# Mutating a minibinder against an HNH endonuclease

The target was an HNH endonuclease.

Target sequence: MKQCKTCLDVKPLSEFYTNGKQPSGKQKFKPSCMICEENDRRSFVEEKRRILSEMFGDSCSVCGYDRCSAALEFHHVDPSVKEIKPSSLINNFSSIERMLAEVDKCILVCANCHREIHACVV

Starting binder sequence: PSEFERELDEKMDEVFLEVVERLIASKGEADKNRLNQELFQKSRVHYRALLAESGGEKEEEVYIFLMLFAKYEKRFLKIVAEVKAAN

Predicted starting complex, target first:
């Protein structure tokens, strides 16, 4: 049994992720239970998405498409300053600061408009 | 910057100011997505008119237009946040 540092519930060790071993070979476990760890990750990703929604809205800048957020993509207006795909910074623990620096180089467009832009149809 | 870029920027600045004026008059209640869409669509009308006049190459001119639009969009969305915080 181990007390979760986040929810304070006492839970079996099976509900904690492993966290390496001590020099003695004794198994270490993370201070918060698996549920709290997943909630922390989900909350961080949700905060990132909230920030992006406030900055860019939830629609294509070109055509106004808004029916499916999964169909919206970030387009680097200057490809020479692209360091990484913005999607690689959102659904993980990458910092908000790094995400903002990359999306600052972008406009938000739907997949169809993004393909049209690459074909120089604007 | 080229003459194409300078002329387009001048026209887009006029569109930008019109959109900002409506946002401020509404005290931030106007739909920012609709206003941002209007910013793009009206700017694109000017882009297409200037492109037809200049005989320029589409690839470079598309690039210039999207770079200018990204600049004005960032300014507009920042103003949206400021107007909403003030009201």
């Amino acid at each position: 049994m181990k007390q979760c540092k986040t929810c304070l519930d006492v839970k079996p060790l099976s509900e904690f992720y492993t966290n390496g071993k001590q020099p003695s070979g004794k198994q270490k476990f993370k201070p918060s239970c698996m549920i709290c760890e997943e909630n922390d990750r989900r909350s961080f990703v949700e905060e990132k998405r909230r920030i992006l929604s406030e900055m860019f809205g939830d629609s294509c800048s070109v055509c106004g498409y808004d029916r499916c957020s999964a169909a919206l993509e970030f387009h680097h207006v200057d490809p020479s300053v692209k360091e990484i795909k913005p999607s690689s910074l959102i659904n993980n623990f990458s910092s908000i600061e790094r995400m903002l620096a990359e999306v600052d180089k972008c406009i938000l467009v739907c997949a169809n408009c993004h393909r049209e832009i690459h074909a120089c149809v604007v | 910057p080229s003459e194409f870029e300078r002329e387009l920027d001048e026209k887009m600045d006029e569109v930008f100011l019109e959109v900002v004026e409506r946002l401020i008059a509404s005290k931030g209640e106007a739909d920012k997505n609709r206003l941002n869409q209007e910013l793009f669509q009206k700017s694109r009308v000017h882009y297409r008119a200037l492109l037809a006049e200049s005989g320029g190459e589409k690839e470079e001119e598309v690039y210039i237009f999207l770079m200018l639009f990204a600049k004005y969009e960032k300014r507009f969305l920042k103003i949206v946040a400021e107007v909403k915080a003030a009201n």

Every structure and effect on binding described here was predicted by computer, so each is a plausible guess and none is a measurement.

## Helices 2 and 3 against the target's loops

The first mutant changed the binder's arginine 44 to tyrosine. In helix 2, the arginine had rested against Val122, the last residue of the target sequence. The mutant was predicted to bind far worse than its parent, the best design so far. It had no reliable docked position, perhaps because a rigid ring could not stand in for a flexible, charged chain.

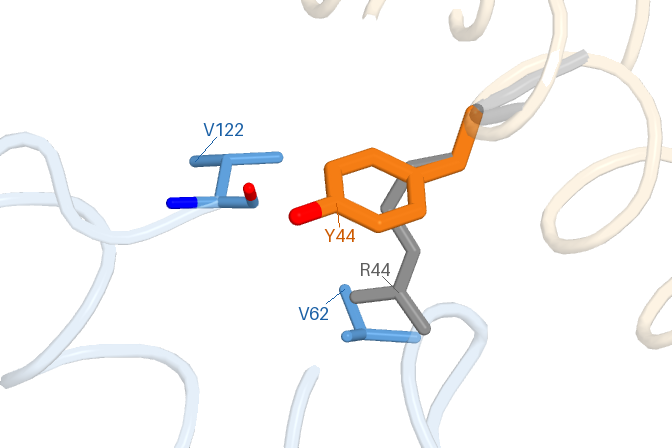
Arginine 44 to tyrosine on the parent's pose near target Val62 and Val122, with the old side chain gray, the new one orange and target residues blue. Throughout, dashed lines are the polar contacts of just the one model drawn; the text counts only contacts that most of the models share.

In helix 3, tyrosine 63 to phenylalanine removed a hydroxyl from a residue that touched and hydrogen-bonded to the target's Asp78. Predicted affinity hardly moved. The ring lay against target Val77 and Asp78, suggesting that the hydrogen bond was dispensable.

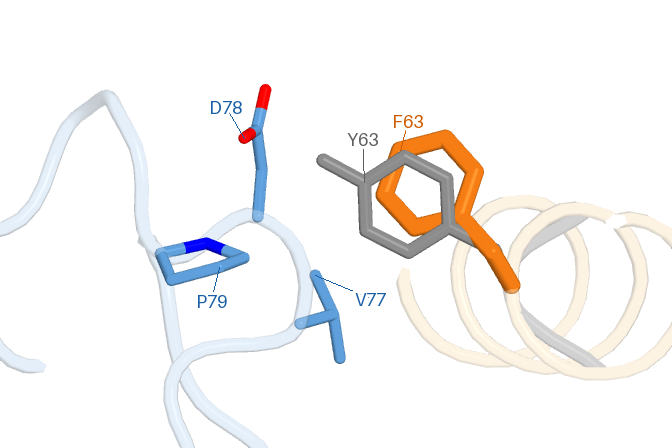
Tyrosine 63 to phenylalanine beside target Val77, Asp78 and Pro79.

Phenylalanine 40 to asparagine replaced a helix 2 ring that sat on the target's Val62. This mutant ranked far worse, and its placement was uncertain. A small polar amide was probably poor cover for the hydrophobic valine.

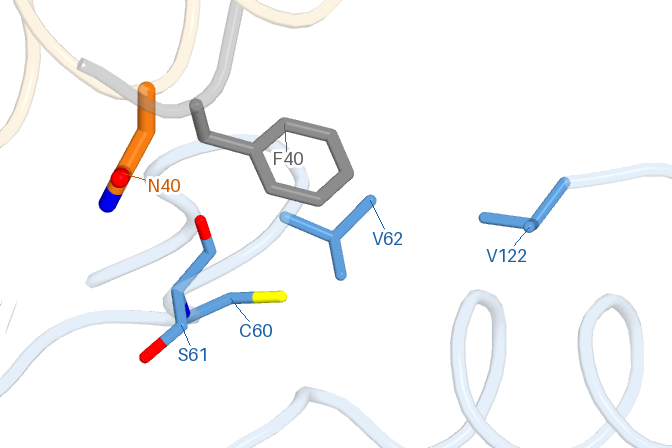
Phenylalanine 40 to asparagine near target Cys60, Ser61, Val62 and Val122.

Glutamate 73 to arginine reversed the charge of a helix 3 residue hydrogen-bonded to the target's Ser61. The computed effect was about neutral, so the parent stayed. The arginine bonded to the backbone of target Met55 and leaned on Phe56, while binder Lys32 gained a salt bridge to target Glu54. One set of contacts seemed to pay for another.

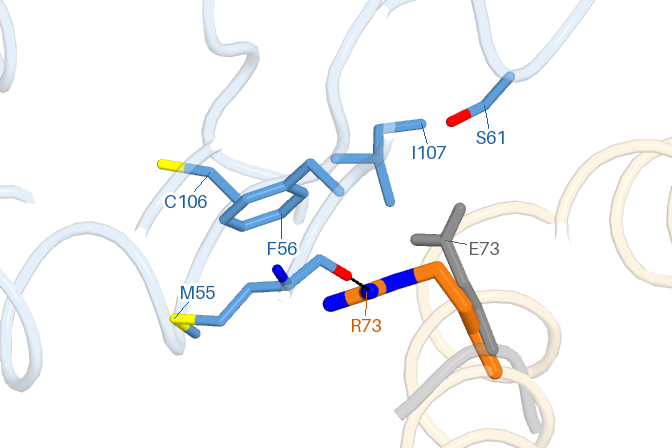
Glutamate 73 to arginine among target Met55, Phe56, Ser61, Cys106 and Ile107.

## Around the target's C-terminus and Val62

The next mutant paired valine 62 to alanine with alanine 70 to threonine, both in binder helix 3. The valine had touched target Cys120 and Val122, and the alanine target Val77. Together they were computed to be unfavorable. Ala62 kept only the Val122 contact, and Thr70 merely grazed target Val77 and Ile107. Looser packing at either site could have been responsible.

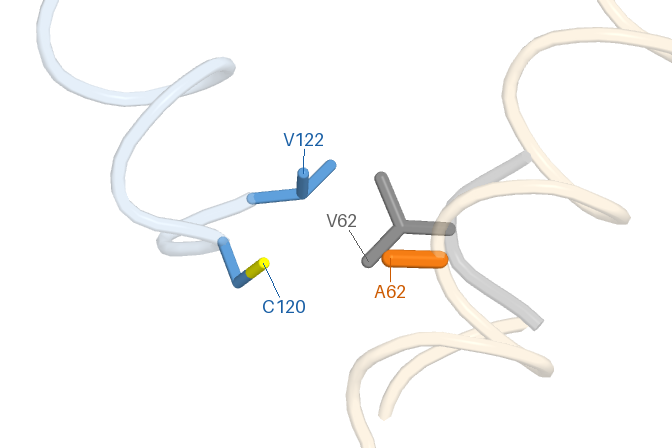
Valine 62 to alanine beside target Cys120 and Val122.

Glutamine 41 to arginine came with arginine 44 to alanine. The glutamine had hydrogen-bonded to the backbone of target Val62, and the arginine had met target Val122. Predicted affinity fell sharply, and no dependable complex emerged. The pair may have cost helix 2 two footholds, though their effects could not be separated.

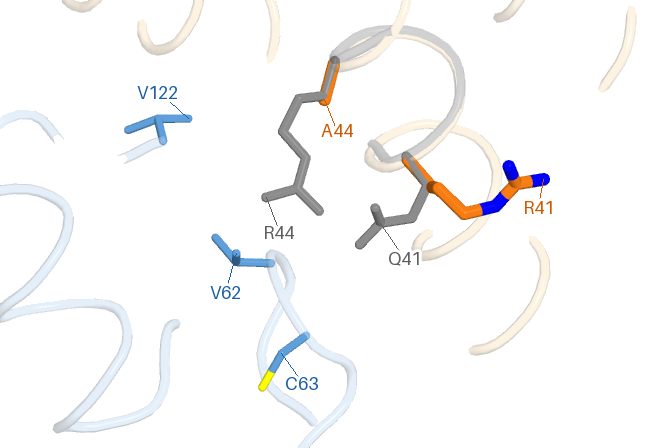
Glutamine 41 to arginine and arginine 44 to alanine on the parent's pose, near target Val62, Cys63 and Val122.

The binder's valine 62 to glutamine put a longer, polar residue where the valine had contacted target Cys120 and Val122. It was predicted to bind better and became the parent. Gln62 kept both contacts and added hydrogen bonds to the backbone of target Ile117, Val121 and Val122, although binder Arg48 lost its bond to Val122. Chain ends often leave backbone groups unpaired, which likely suited an amide able to both donate and accept hydrogen bonds.

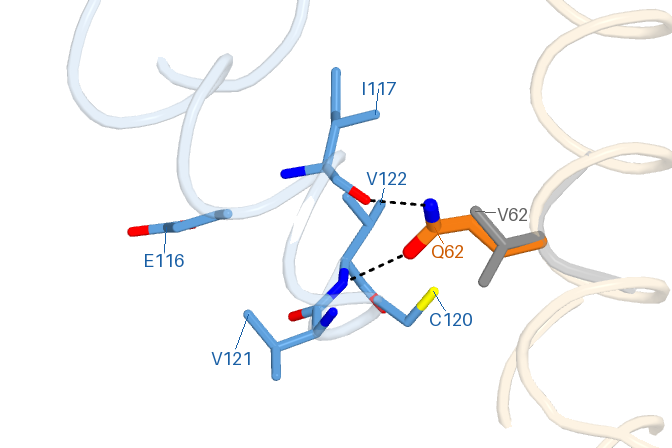
Valine 62 to glutamine with target Glu116, Ile117, Cys120, Val121 and Val122.

Arginine 44 to leucine offered the target's Val122 a purely hydrophobic neighbor in place of the arginine. The result was a much poorer predicted binder. It docked differently, with Leu44 only brushing target Ser61, so hydrophobicity alone apparently could not do the arginine's job.

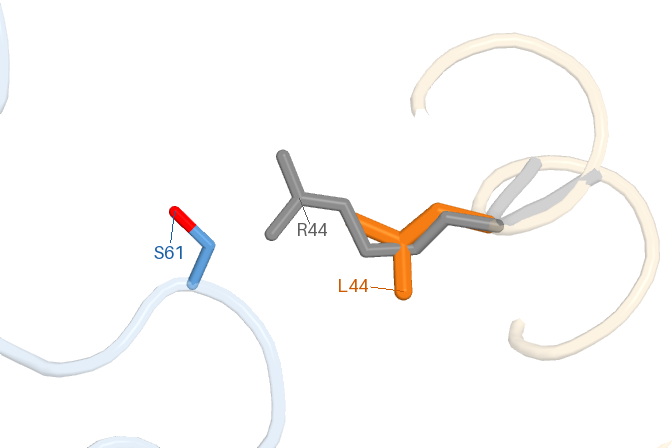
Arginine 44 to leucine near target Ser61, with the parent laid onto the new pose.

Glutamine 41 to lysine was combined with tyrosine 63 to leucine, altering the residues that bonded to target Val62's backbone and lay on target Asp78. The mutant ranked far worse and found no convincing pose. Losing the amide, the ring or both might explain it.

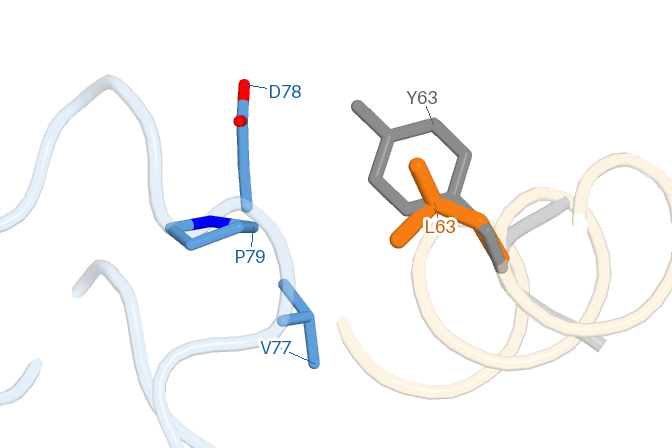
Tyrosine 63 to leucine on the parent's pose, near target Val77, Asp78 and Pro79.

## The middle of helix 3 and the face of helix 2

Alanine 70 to isoleucine enlarged a small side chain that touched the target's Val77. Predicted affinity fell. The isoleucine reached both Val77 and Ile107 on the target, and other binder contacts appeared, but binder Gln62 lost its bond to target Val121. Like the earlier threonine, isoleucine branches close to the backbone, which may have fitted this helical site poorly.

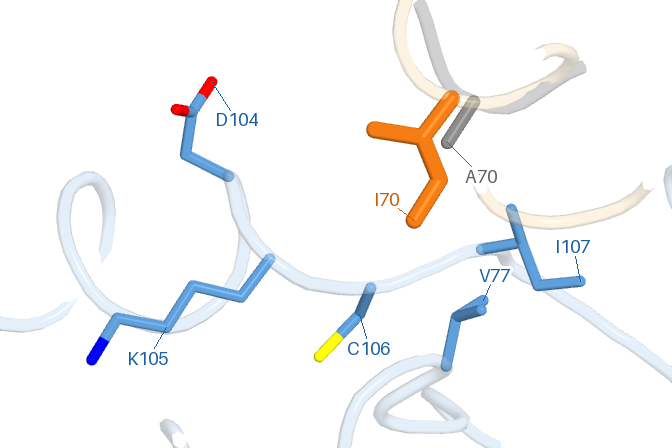
Alanine 70 to isoleucine near target Val77 and Asp104 through Ile107.

Arginine 44 to lysine preserved the positive charge next to the target's Val122. The mutation was computed to be strongly unfavorable, leaving the binder without a trustworthy pose. Charge alone was seemingly not enough. Arginine's reach or its flat guanidinium group may have mattered, but its contact with Val122 did not explain such sensitivity.

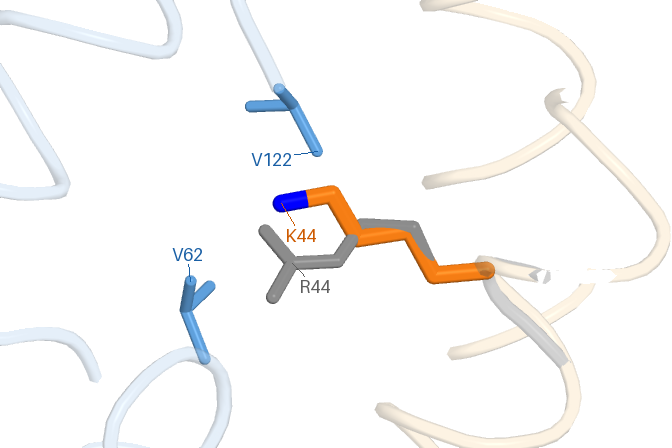
Arginine 44 to lysine on the parent's pose, near target Val62 and Val122.

Glutamine 37 to serine shortened a helix 2 residue that bonded to the backbone of target Val62 and Gly64 and touched Cys63. This mutant ranked better and was carried forward. Ser37 only skimmed the target loop from Cys60 to Gly64, but binder Asn33 now bonded to the backbone of target Gly57 and nestled against Gly57 and Ser59. The smaller side chain may have let the helix settle more comfortably along the loop.

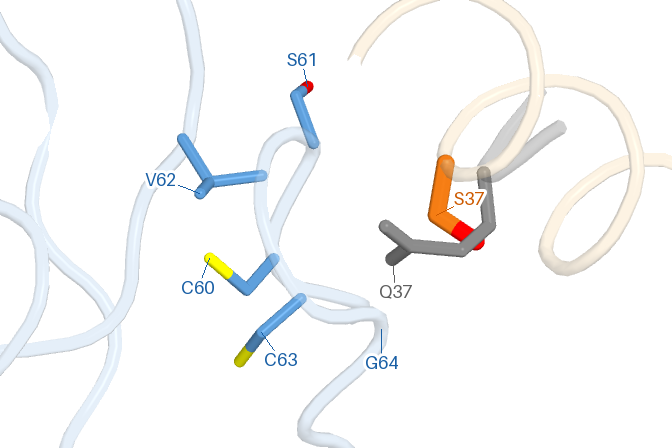
Glutamine 37 to serine along target Cys60 through Gly64.

Serine 37 to glutamine, a reversion, was then paired with arginine 44 to glutamate. The serine had been in light contact with that target loop, and the arginine with target Val122. The pair was predicted to bind far worse. Gln37 regained its backbone bonds, binder Asn33 lost its new contacts, and Glu44 had no stable partner. Both undoing the earlier gain and reversing the charge could have contributed.

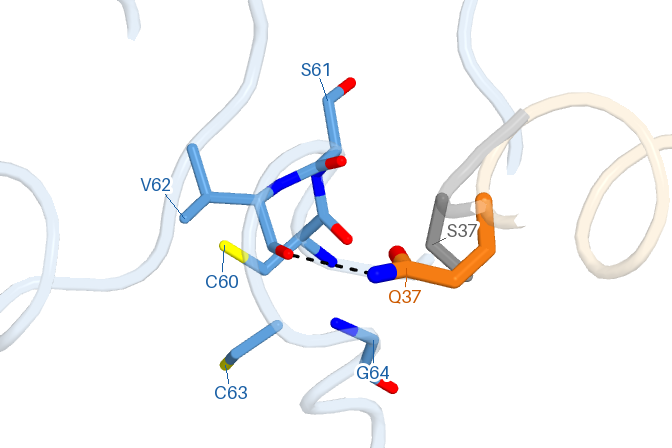
Serine 37 to glutamine along target Cys60 through Gly64.

## Helix 3 against target residues 55–57 and 104–107

Alanine 70 to glutamine arrived with leucine 77 to phenylalanine. The alanine had touched target Val77, while the leucine had scarcely reached target Met55. Predicted affinity rose, making this the new parent. Gln70 hydrogen-bonded to the backbone of target Asp104, Lys105 and Cys106 and lay against Ile107, and Phe77 covered target Met55, Phe56 and Gly57. In helix 2, Asn33 shifted from target Gly57 to Asp58, and Lys32 lost its bond to target Glu54. An amide meeting backbone and a ring meeting a hydrophobic patch both made chemical sense, but neither was tested alone.

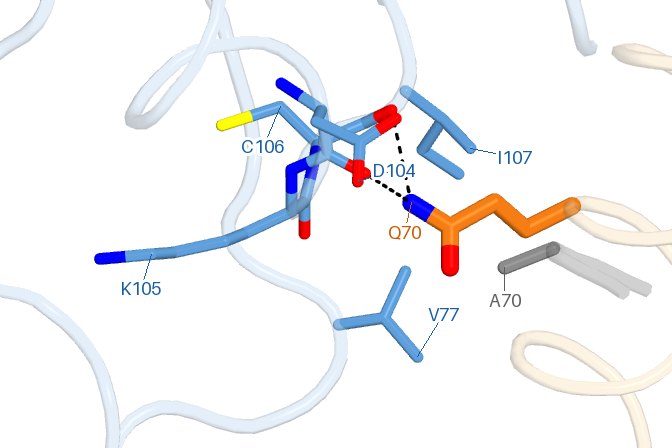
Alanine 70 to glutamine near target Val77 and Asp104 through Ile107.

Asparagine 36 to aspartate and glutamine 70 to glutamate turned two amides into acids. Asn36 had hydrogen-bonded to target Ser61, and Gln70 to the backbone of target residues 104–106. The mutant was a far poorer predicted binder, with no well-defined placement. Carboxylates cannot donate hydrogen bonds, and one near target Asp104 might also have been repelled, though either mutation could have been at fault.

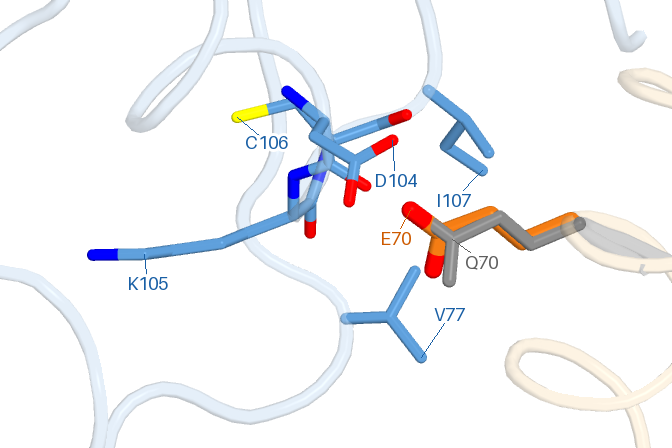
Glutamine 70 to glutamate on the parent's pose, near target Val77 and Asp104 through Ile107.

Leucine 66 to histidine was paired with glutamine 70 to asparagine. The leucine had sat on target Val77, and the glutamine had reached the target's backbone at 104–106. This mutant ranked far worse and could not be docked with confidence. A polar ring against valine, an amide one carbon too short, or both were plausible causes.

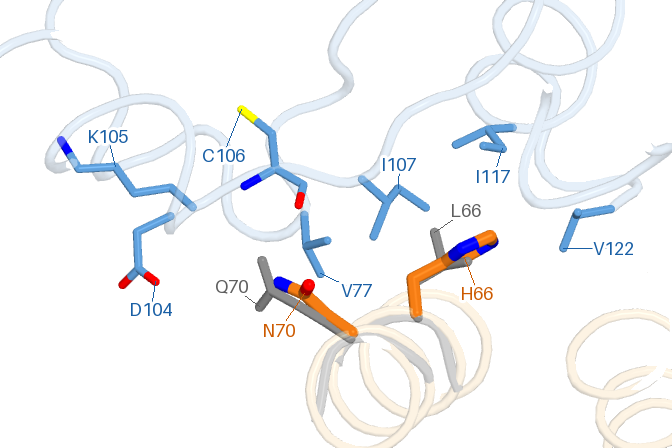
Leucine 66 to histidine and glutamine 70 to asparagine on the parent's pose, near target Val77, Asp104 through Ile107, Ile117 and Val122.

## What this target wants

The best design carried glutamine 37 to serine, valine 62 to glutamine, alanine 70 to glutamine and leucine 77 to phenylalanine. It was predicted to bind far better than the start, with a confidently modelled interface.

Final binder sequence: PSEFERELDEKMDEVFLEVVERLIASKGEADKNRLNSELFQKSRVHYRALLAESGGEKEEEQYIFLMLFQKYEKRFFKIVAEVKAAN

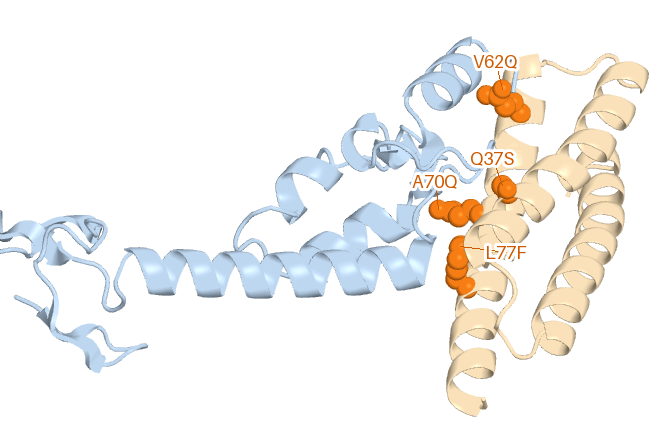
The final complex, with the target pale blue, the binder pale orange and the side chains that differ from the start as orange spheres.

The predictions favored neutral amides that reach the target's backbone. The clearest case was binder Gln62 at the target's C-terminus. Gln70 did likewise at target 104–106, though its gain came jointly with Phe77, and Asn33 and Gln41 bonded to the loop spanning target Asp58 to Val62. Along that loop, position 37 did better with a small serine, even at the cost of hydrogen bonds.

The modelled interface also relied on hydrophobic cover: binder Phe40 on target Val62 and Val122, Leu66 and Met67 on target Val77, Phe69 on target Ile107, and Phe77 on target 55–57. Position 63 accepted either tyrosine or phenylalanine, and position 73 either glutamate or arginine.

The predictions argued against a small polar residue at 40, against isoleucine at 70 and, less certainly because they came in pairs, against replacing Asn36, Gln41, Leu66 or Gln70. Above all they favored keeping Arg44. It was not among the final design's main contacts, yet every mutant lacking it ranked far worse.